Q: The target is monothiol glutaredoxin-S7 from Arabidopsis thaliana: MEKLQKMTSEKSLVIFSKNSCCMSHTIKTLFLDLGVNPTIYELDEINRGKEIEQALAQLGCSPTVPVVFIGGQLVGGANQVMSLHLNRSLIPMLKRVGALWL

The starting design is an antibody Fv: VH: EVQLVQSGAEVKKPGESLKISCKGSGYTFTSYWIGWVRQMPGKGLEWMGIIYPGNSRTRYSPSFQGQVTISADKSITTAYLQWSSLKASDTAMYYCARAGRGPGFEYWGQGTLVTVSS VL: DIVMTQTPLSSPVTLGQPASISCRSSQSVTELPEYIFLSWLQQRPGQPPRLLIYDGSTRYSGVPDRFSGSGAGTDFTLKISRVEAEDVGVYYCMQTNEFPITFGGGTKVEIK

In silico complex, binder last:
């Protein structure tokens, strides 16, 4: 839990993903198209990826990826990110945490 | 504690090059935008541009595009502001500032006075 | 570019009396009611700028509660409820709603 808090709190936009996950690629593409450079942890490629997955599952992130944090706060998975985008809150939220400069 | 320490005052002649620095410490340098602000003598503040050292993405205010170069060296946690050919009108105080996780700039360097005179 | 206009240019104030500084933007710096991209900075004589207020009205850590920010959209106000000697300096509003980031022209607060 403290490692997860450090990973998510030091960066303005953090995505936990897997290269094998289609929805993770969709969410990464959305942020790149907005002009945002997220910090991406590919859980199927990193040391202790399973430890991090277990910590995310304790936050209720199951099935686990993608999982998005903005400004150190859990946003959720693909559905939550898309809901923010559709209600026009995503861009202001990214601007507020310094992840995006338009 | 977060600190931004800028290089010392400069006295230059028109046409000379100059590179001034802003060293960040006490935080993860690659995780925050750093910007440069000009204050001409007796005048207000002017935003010059910003850089994200994590990926070197840089944005310039239009009036400074092509006039200066903003860069960073993440191995020594240092941001730079550079002129290839100084003008007398470049005489000013230059500040670096680090973005917080909010929209404000909460940490500022002490300033670097640049004097350009013939 | 969003033009930020501050009034007054100079505000001489008797110690202990209030001061009020206005900032108007050429277009909205608020997105949805809850996202206000307006900050206030203080620059004391001979010092770098210092963040006072962000998000329109939120005081930065360590800023005395005699400073307050209010407003939305295009009209914003910084108030100092009781001016102290240490409040002498120039105050700037700053918008971060869109690039380029722009400042107001500044308001000098001084003791008369």
């Amino acid at each position: 839990m403290e490692k997860l808090q450090k990973m998510t709190s030091e960066k303005s936009l953090v995505i936990f993903s897997k290269n094998s996950c289609c929805m993770s690629h969709t969410i990464k593409t959305l942020f790149l198209d907005l002009g945002v450079n997220p910090t991406i942890y590919e859980l199927d490629e990193i040391n202790r990826g399973k430890e991090i997955e277990q910590a995310l599952a304790q936050l209720g992130c199951s099935p686990t990826v993608p999982v998005v944090f903005i400004g150190g706060q859990l946003v959720g998975g693909a559905n939550q990110v898309m809901s923010l985008h559709l209600n026009r809150s995503l861009i202001p939220m990214l601007k507020r945490v310094g992840a995006l400069w338009l | 504690e977060v600190q931004l320490v800028q290089s010392g005052a400069e006295v230059k002649k028109p046409g000379e090059s100059l590179k001034i620095s802003c060293k960040g410490s006490g935080y993860t340098f690659t995780s925050y935008w750093i910007g440069w602000v000009r204050q001409m003598p007796g005048k207000g503040l002017e935003w010059m541009g910003i850089i994200y050292p994590g990926n070197s993405r840089t944005r310039y205010s239009p009036s400074f595009q092509g006039q200066v170069t903003i860069s960073a060296d993440k191995s020594i946690t240092t941001a730079y502001l550079q002129w290839s050919s100084l003008k007398a009108s470049d005489t000013a105080m230059y500040y670096c500032a680090r973005a917080g996780r909010g929209p404000g700039f909460e940490y500022w360097g002490q300033g670097t006075l640049v004097t350009v005179s013939s | 570019d969003i033009v930020m206009t501050q009034t007054p240019l100079s505000s001489p104030v008797t110690l202990g009396q209030p001061a009020s500084i206005s900032c108007r933007s050429s277009q909205s710096v608020t997105e949805l009611p809850e996202y206000i991209f307006l900050s206030w900075l203080q620059q004391r004589p001979g010092q770098p700028p210092r963040l006072l207020i962000y998000d329109g009205s939120t005081r930065y850590s360590g800023v005395p509660d005699r400073f307050s920010g209010s407003g939305a959209g295009t009209d914003f106000t910084l108030k100092i409820s009781r001016v102290e000697a240490e409040d002498v300096g120039v105050y700037y509003c700053m918008q971060t709603n869109e690039f380029p980031i722009t400042f107001g022209g500044g308001t000098k607060v001084e003791i008369k």

A: All structures and binding outcomes here are computed predictions of interface quality, with no experimental measurement behind them.

Q: I number each chain sequentially, marking heavy-chain residues H: and light-chain residues L:, and leaving target residues unprefixed. Is the variant with L:Leu32→Tyr and L:Phe37→Met likely to gain or lose affinity?

A: It is predicted to lose a great deal. Both positions are in CDR-L1, where L:Leu32 rests against the target's Ser89 and L:Phe37 against Pro92, Lys95 and Arg96, all helical residues. The variant has no reliable modelled placement. A flexible methionine may cover this helix less well than a flat ring, or tyrosine may crowd it.

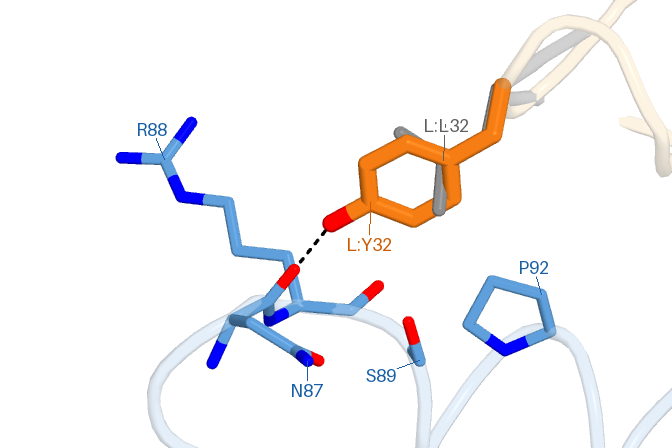
L:Leu32→Tyr near Asn87, Arg88, Ser89 and Pro92, with the old side chain gray, the new one orange and target residues blue. In every panel, a dashed line is a polar contact in that particular model; the text goes by what most predictions agree on, which may be fewer bonds.

Q: Do H:Asn55→Thr and L:Glu31→Arg make this a better binder?

A: No, a worse one, by prediction. H:Asn55 in CDR-H2 only grazes Asn37, but L:Glu31 in CDR-L1 touches Pro92 and forms a salt bridge with Lys95. The new contacts are uncertain. Arginine would put a positive charge beside that lysine, a plausible cause, though the threonine may contribute.

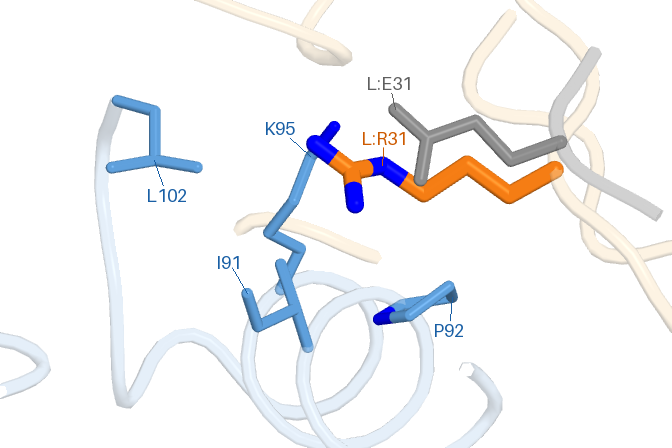
L:Glu31→Arg, overlaid on the earlier design's pose, with the target's Ile91, Pro92, Lys95 and Leu102.

Q: Is the variant with H:Arg57→Tyr and L:Tyr35→Pro a stronger binder?

A: No, it is predicted to be far weaker. In the current lead, H:Arg57 hydrogen-bonds to the backbone of Gly35, and L:Tyr35 lies across Pro92, Met93 and Arg96. No convincing arrangement emerges for the variant. Proline removes the aromatic surface and may bend CDR-L1, while the heavy-chain mutation may cost the hydrogen bond.

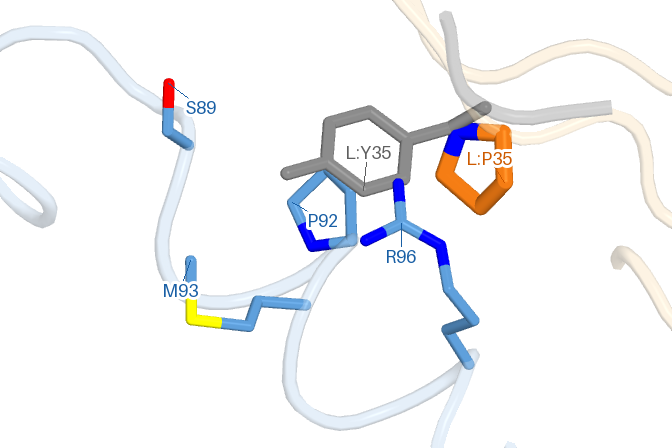
L:Tyr35→Pro with the target's Ser89, Pro92, Met93 and Arg96.

Q: What happens to binding with H:Tyr32→Arg and H:Asn55→Leu?

A: It is expected to go down. H:Tyr32 in CDR-H1 just brushes Glu10, as H:Asn55 does Asn37, and the variant cannot be placed with confidence. Such faint contacts don't explain the loss.

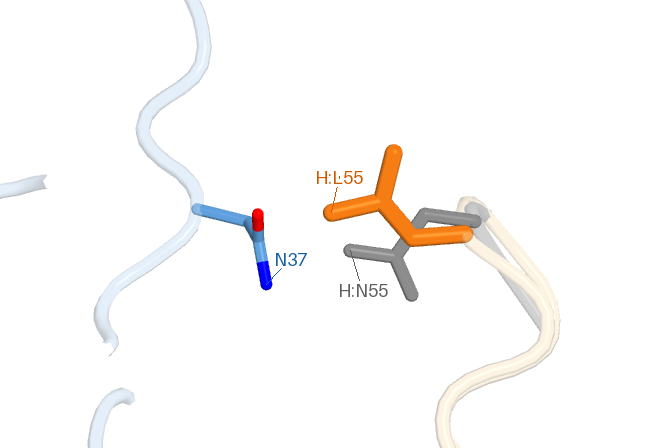
H:Asn55→Leu, overlaid on the earlier design's pose, beside the target's Asn37.

Q: Does binding rise after L:Thr96→Glu and L:Glu98→Met?

A: No, predicted binding falls sharply. In CDR-L3, L:Thr96 sits against the target's Trp101, while L:Glu98 has no consistent partner. That tryptophan is also surrounded by H:Trp33, H:Ile50, H:Phe105 and L:Ile101. The variant's geometry is unresolved, but a charged glutamate probably suits such a nonpolar pocket poorly, since burying it means stripping away its water.

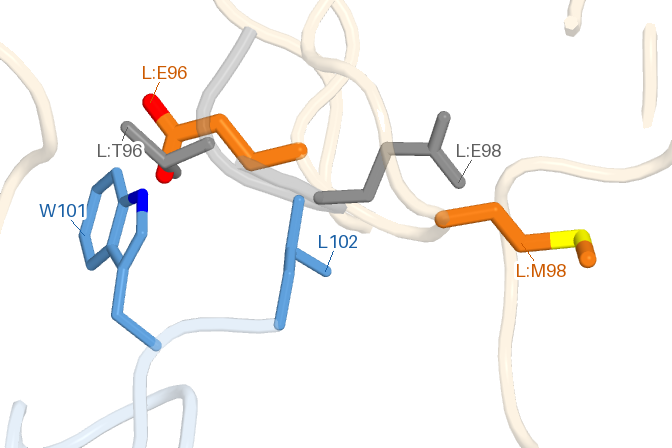
L:Thr96→Glu and L:Glu98→Met with the target's Trp101 and Leu102.

Q: Is affinity likely to be gained or lost with L:Tyr35→Val and L:Phe37→Ala?

A: Lost, and by a wide computed margin. The original rings together cover Pro92, Met93, Lys95 and Arg96. Valine and alanine are nonpolar too, but presumably too short to span that surface, and the model finds no dependable fit.

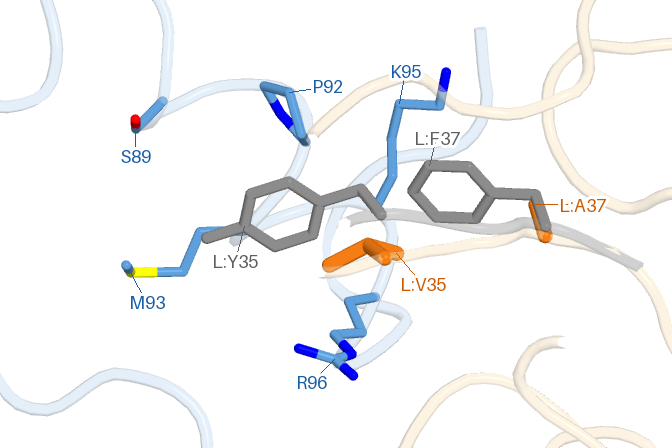
L:Tyr35→Val and L:Phe37→Ala, overlaid on the earlier design's pose, with the target's Ser89, Pro92, Met93, Lys95 and Arg96.

Q: Do H:Gly100→Leu and L:Asp55→Gln improve the binder?

A: No, it is predicted to be worse. H:Gly100 in CDR-H3 lightly touches Val97, and L:Asp55 in CDR-L2 forms a salt bridge with Arg96. Where the new side chains settle is unclear. Glutamine gives up the negative charge, and leucine adds bulk where there is no side chain to begin with; either could matter.

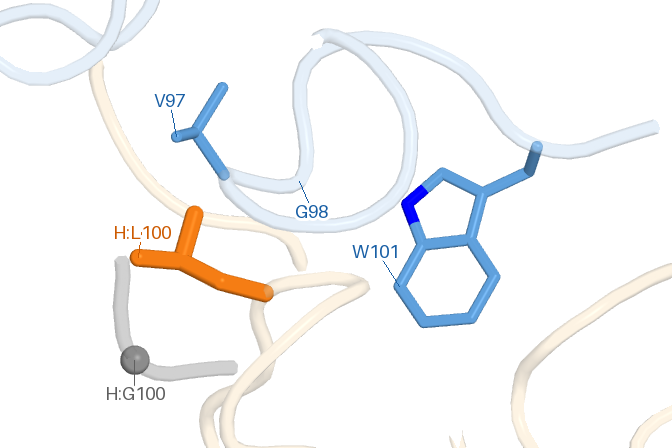
H:Gly100→Leu, overlaid on the earlier design's pose, with the target's Val97, Gly98 and Trp101.

Q: Does the variant with L:Leu32→Ser and L:Tyr35→Leu bind more strongly?

A: No, its modelled binding is much weaker. The mutations shrink the side chain against Ser89 and remove the ring over Pro92, Met93 and Arg96, and no trustworthy complex results. Branched leucine may be a poor substitute for a flat aromatic face, although the serine could share the blame.

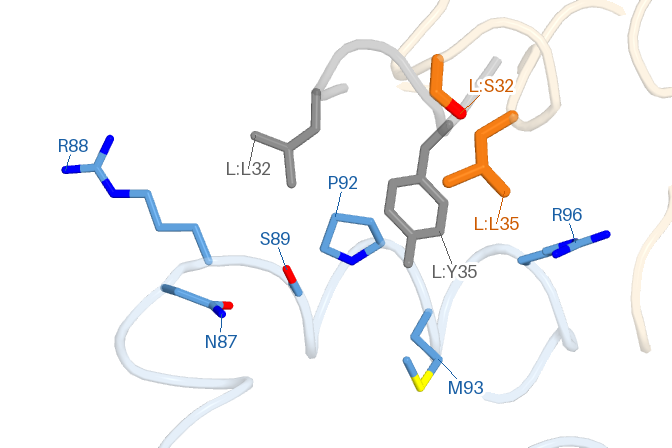
L:Tyr35→Leu and L:Leu32→Ser with the target's Asn87, Arg88, Ser89, Pro92, Met93 and Arg96.

Q: What happens to binding with L:Tyr35→Leu and L:Phe37→Leu?

A: It is predicted to drop steeply. Both rings over Pro92 and Arg96 are gone, and the leucines have no well-defined position on the target. Since leucine is sizeable and hydrophobic, this suggests that shape matters at one or both sites.

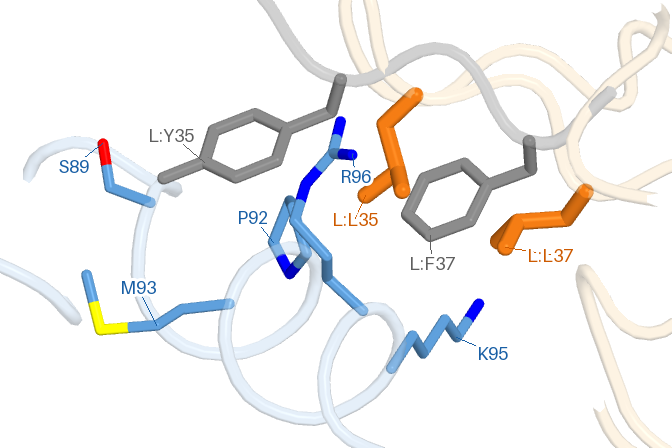
L:Tyr35→Leu and L:Phe37→Leu with the target's Ser89, Pro92, Met93, Lys95 and Arg96.

Q: Does binding rise after H:Ala99→Gly and L:Phe99→Ala?

A: No, it stays about flat in the prediction. Alanine and glycine alike only skim Trp101 from CDR-H3. In CDR-L3, L:Phe99 hardly meets Leu102, whereas the smaller alanine settles against it, with no evident net benefit. Neither mutation is kept, and the starting design remains the current lead.

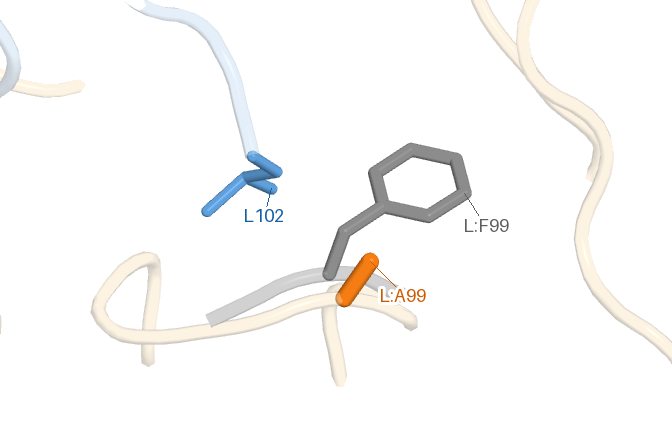
L:Phe99→Ala beside the target's Leu102.

Q: Is the variant with L:Phe37→Met and L:Phe99→Thr likely to gain or lose affinity?

A: A large loss is expected. L:Phe37 covers Pro92, Lys95 and Arg96, while L:Phe99 is marginal at Leu102; their replacements cannot be located reliably. Because the L:Phe99 ring appears dispensable in the previous variant, suspicion falls on losing L:Phe37, though threonine is not tested alone.

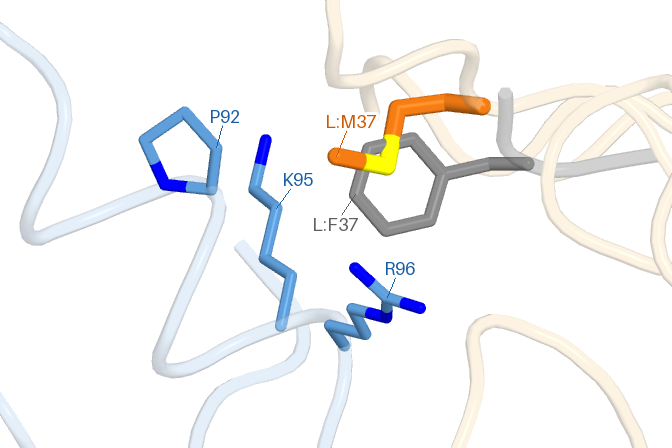
L:Phe37→Met with the target's Pro92, Lys95 and Arg96.

Q: Do H:Ala99→Gly and L:Tyr35→Phe make a better binder?

A: Yes, they are predicted to, and this variant becomes the current lead. L:Phe35 keeps the tyrosine's contacts with Pro92, Met93 and Arg96 and adds Ser89, while H:Gly99 still only skims Trp101. Elsewhere, L:Phe99 comes against Trp101, but H:Arg101 loses its hydrogen bond to the Ser9 backbone and L:Asp55 its salt bridge with Arg96. Dropping the hydroxyl while keeping the ring may improve the fit on the helix, but the glycine's share is not isolated.

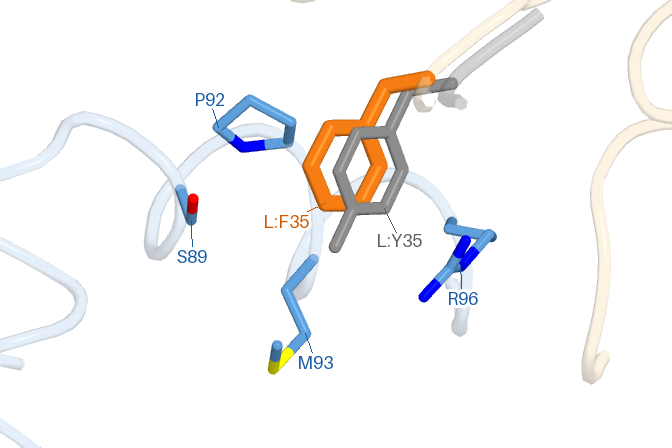
L:Tyr35→Phe with the target's Ser89, Pro92, Met93 and Arg96.

Q: Is the variant with H:Gly104→Ser and L:Pro33→Glu a stronger binder?

A: Yes, far stronger by prediction, and both mutations join the current lead. H:Gly104 in CDR-H3 has no stable contact, and serine just reaches Trp101. Neither L:Pro33 nor its replacement steadily touches the target. Farther away, H:Ser31 gains a hydrogen bond to Lys11, and H:Arg57 recovers its bond to the Gly35 backbone. Direct contacts don't explain so large a gain; altered loop shape or flexibility might.

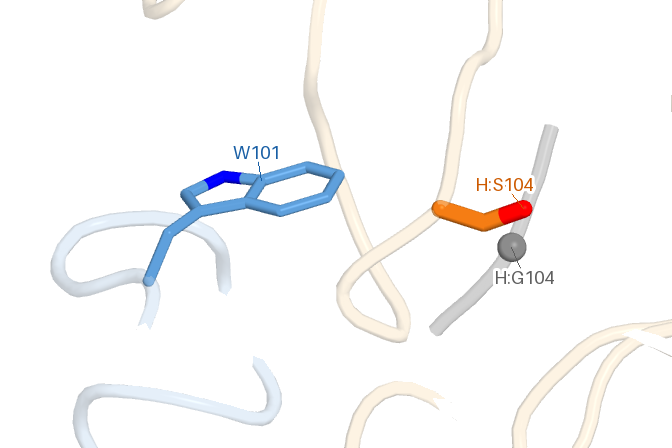
H:Gly104→Ser beside the target's Trp101.

Q: What happens to binding with H:Pro103→Trp and L:Ile101→Leu?

A: Computed binding goes far down. In the current lead, H:Pro103 in CDR-H3 nestles against Lys95 and Trp101, and L:Ile101 in CDR-L3 also lines the tryptophan's pocket. The variant adopts no clear binding mode. A bulky new ring may overfill the space, and even leucine's shifted branch could disturb a close fit.

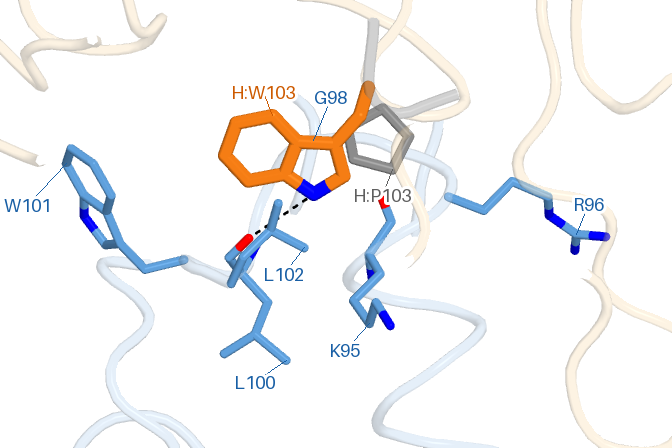
H:Pro103→Trp with the target's Lys95, Arg96, Gly98, Leu100, Trp101 and Leu102.

Q: Does binding rise after H:Tyr52→Gln and H:Arg59→Tyr?

A: Yes, it is predicted to rise, and the current lead takes both CDR-H2 mutations. H:Gln52 lies against Asn37 as the tyrosine does, while H:Tyr59 rests on Leu102, which arginine scarcely reaches. New hydrogen bonds join the H:Thr30 backbone to Asn37, H:Trp33 to the Ala99 backbone, and H:Asn55 to the Gly35 backbone. The bonds from H:Ser31 to Lys11 and H:Arg57 to Gly35 disappear, as does the contact of L:Phe37 with Arg96. A ring plausibly suits nonpolar Leu102, and an amide polar Asn37, but the credit belongs to the pair.

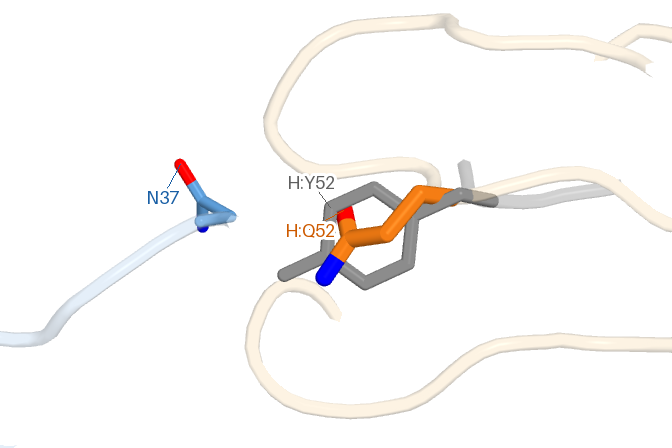
H:Tyr52→Gln beside the target's Asn37.

Q: Is affinity likely to be gained or lost with H:Trp33→Tyr and H:Gly54→Asp?

A: The prediction is a heavy loss. H:Trp33 in CDR-H1 both presses on Trp101 and hydrogen-bonds to the Ala99 backbone, while H:Gly54 in CDR-H2 grazes Asn37. The variant's contacts are undetermined. Tyrosine may be unable to do both of the indole's jobs, and aspartate may strain a loop that relies on glycine.

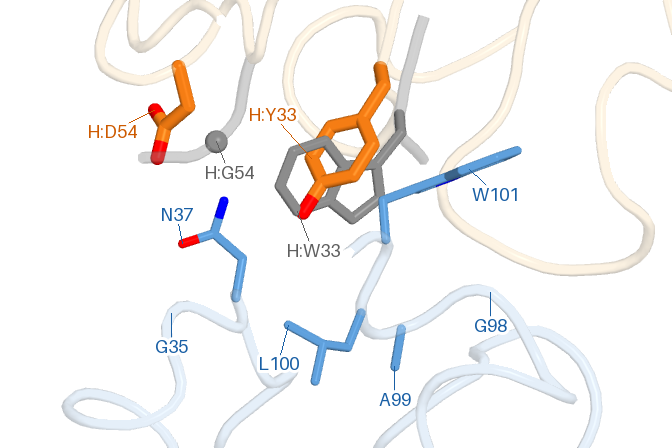
H:Trp33→Tyr and H:Gly54→Asp with the target's Gly35, Asn37, Gly98, Ala99, Leu100 and Trp101.

Q: Do H:Gly54→Ala and H:Pro103→Arg make this a better binder?

A: No, a far worse one in the model, with no secure placement. Arginine replaces the compact proline against Lys95 and Trp101 with a long, positive side chain that the lysine may repel. H:Gly54, at the edge of Asn37, is again replaced, so its loss could also count.

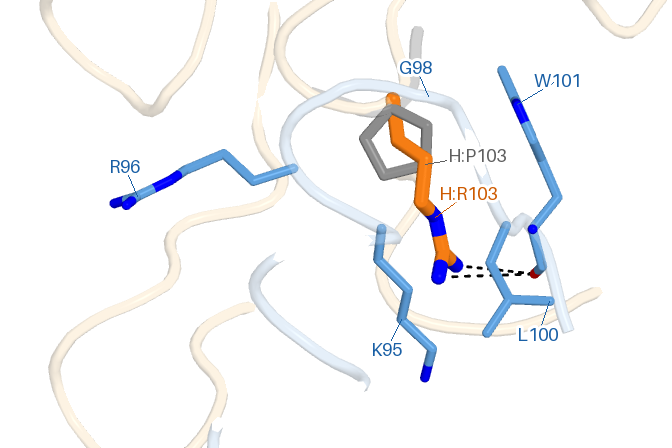
H:Pro103→Arg with the target's Lys95, Arg96, Gly98, Leu100 and Trp101.

Q: Is the variant with H:Gln52→Arg and H:Pro103→Ile a stronger binder?

A: No, it is expected to be much weaker. H:Gln52 meets Asn37 and H:Pro103 meets Lys95 and Trp101, but neither replacement can be positioned with confidence. Aromatic, charged and aliphatic substitutes for this proline all accompany large predicted losses, suggesting that its small ring or backbone constraint matters. Each comes with another mutation, however, and here arginine may fit poorly beside Asn37.

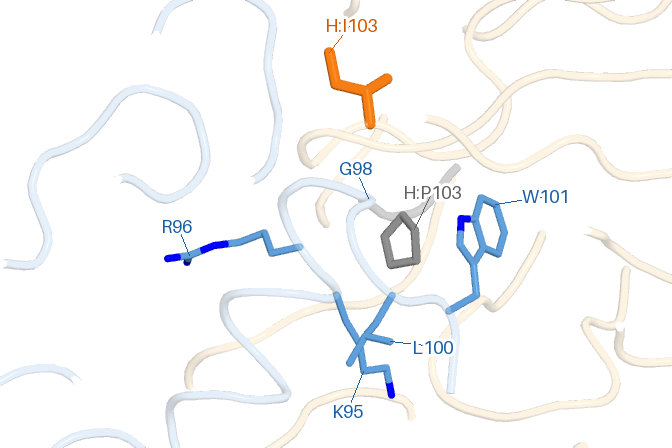
H:Pro103→Ile, overlaid on the earlier design's pose, with the target's Lys95, Arg96, Gly98, Leu100 and Trp101.

Q: Which design comes out best overall?

A: The one carrying H:Tyr52→Gln, H:Arg59→Tyr, H:Ala99→Gly, H:Gly104→Ser, L:Pro33→Glu and L:Tyr35→Phe. It has a confidently modelled interface and is predicted to bind far better than the start.

Its sequence is: VH: EVQLVQSGAEVKKPGESLKISCKGSGYTFTSYWIGWVRQMPGKGLEWMGIIQPGNSRTYYSPSFQGQVTISADKSITTAYLQWSSLKASDTAMYYCARGGRGPSFEYWGQGTLVTVSS VL: DIVMTQTPLSSPVTLGQPASISCRSSQSVTELEEFIFLSWLQQRPGQPPRLLIYDGSTRYSGVPDRFSGSGAGTDFTLKISRVEAEDVGVYYCMQTNEFPITFGGGTKVEIK

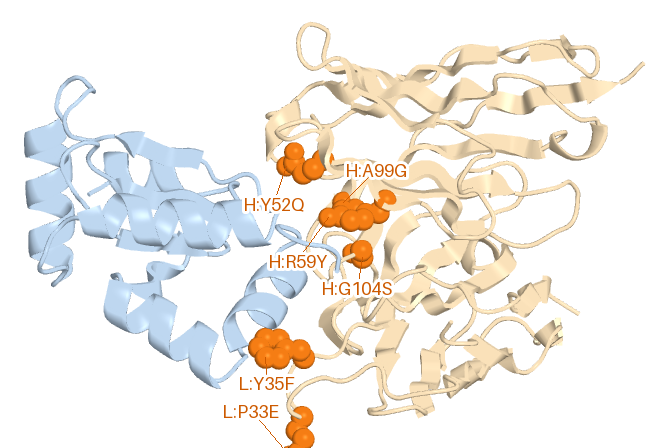
The whole final complex, with the target pale blue, the binder pale orange and side chains that differ from the start as orange spheres.

Q: What does this target want from a binder?

A: The predictions favor a largely nonpolar pocket for the target's Trp101, built from H:Trp33, H:Ile50, H:Pro103, H:Phe105, L:Thr96, L:Phe99 and L:Ile101, with H:Tyr59 and L:Phe99 covering neighboring Leu102.

On the helix, they favor aromatic rings: L:Phe35 over Pro92, Met93 and Arg96, and L:Phe37 over Pro92 and Lys95. Acidic side chains nearby appear to suit this basic patch, with L:Glu34 forming the final design's salt bridge to Arg96.

Hydrogen bonds complete the interface. H:Tyr32, H:Trp33 and H:Asn55 reach the target backbone at Glu10, Ala99 and Gly35, while the backbones of H:Thr30, H:Gly102 and L:Asn97 engage Asn37, Arg96 and Lys95. H:Ser104 and L:Glu33 are favored together despite little direct contact.

Because the mutations come in pairs, warnings about single positions are inferences. The predictions disfavor nonaromatic replacements for L:Phe35 and L:Phe37, charge or extra bulk in the Trp101 pocket, positive charge beside Lys95, and giving up H:Trp33 or H:Pro103.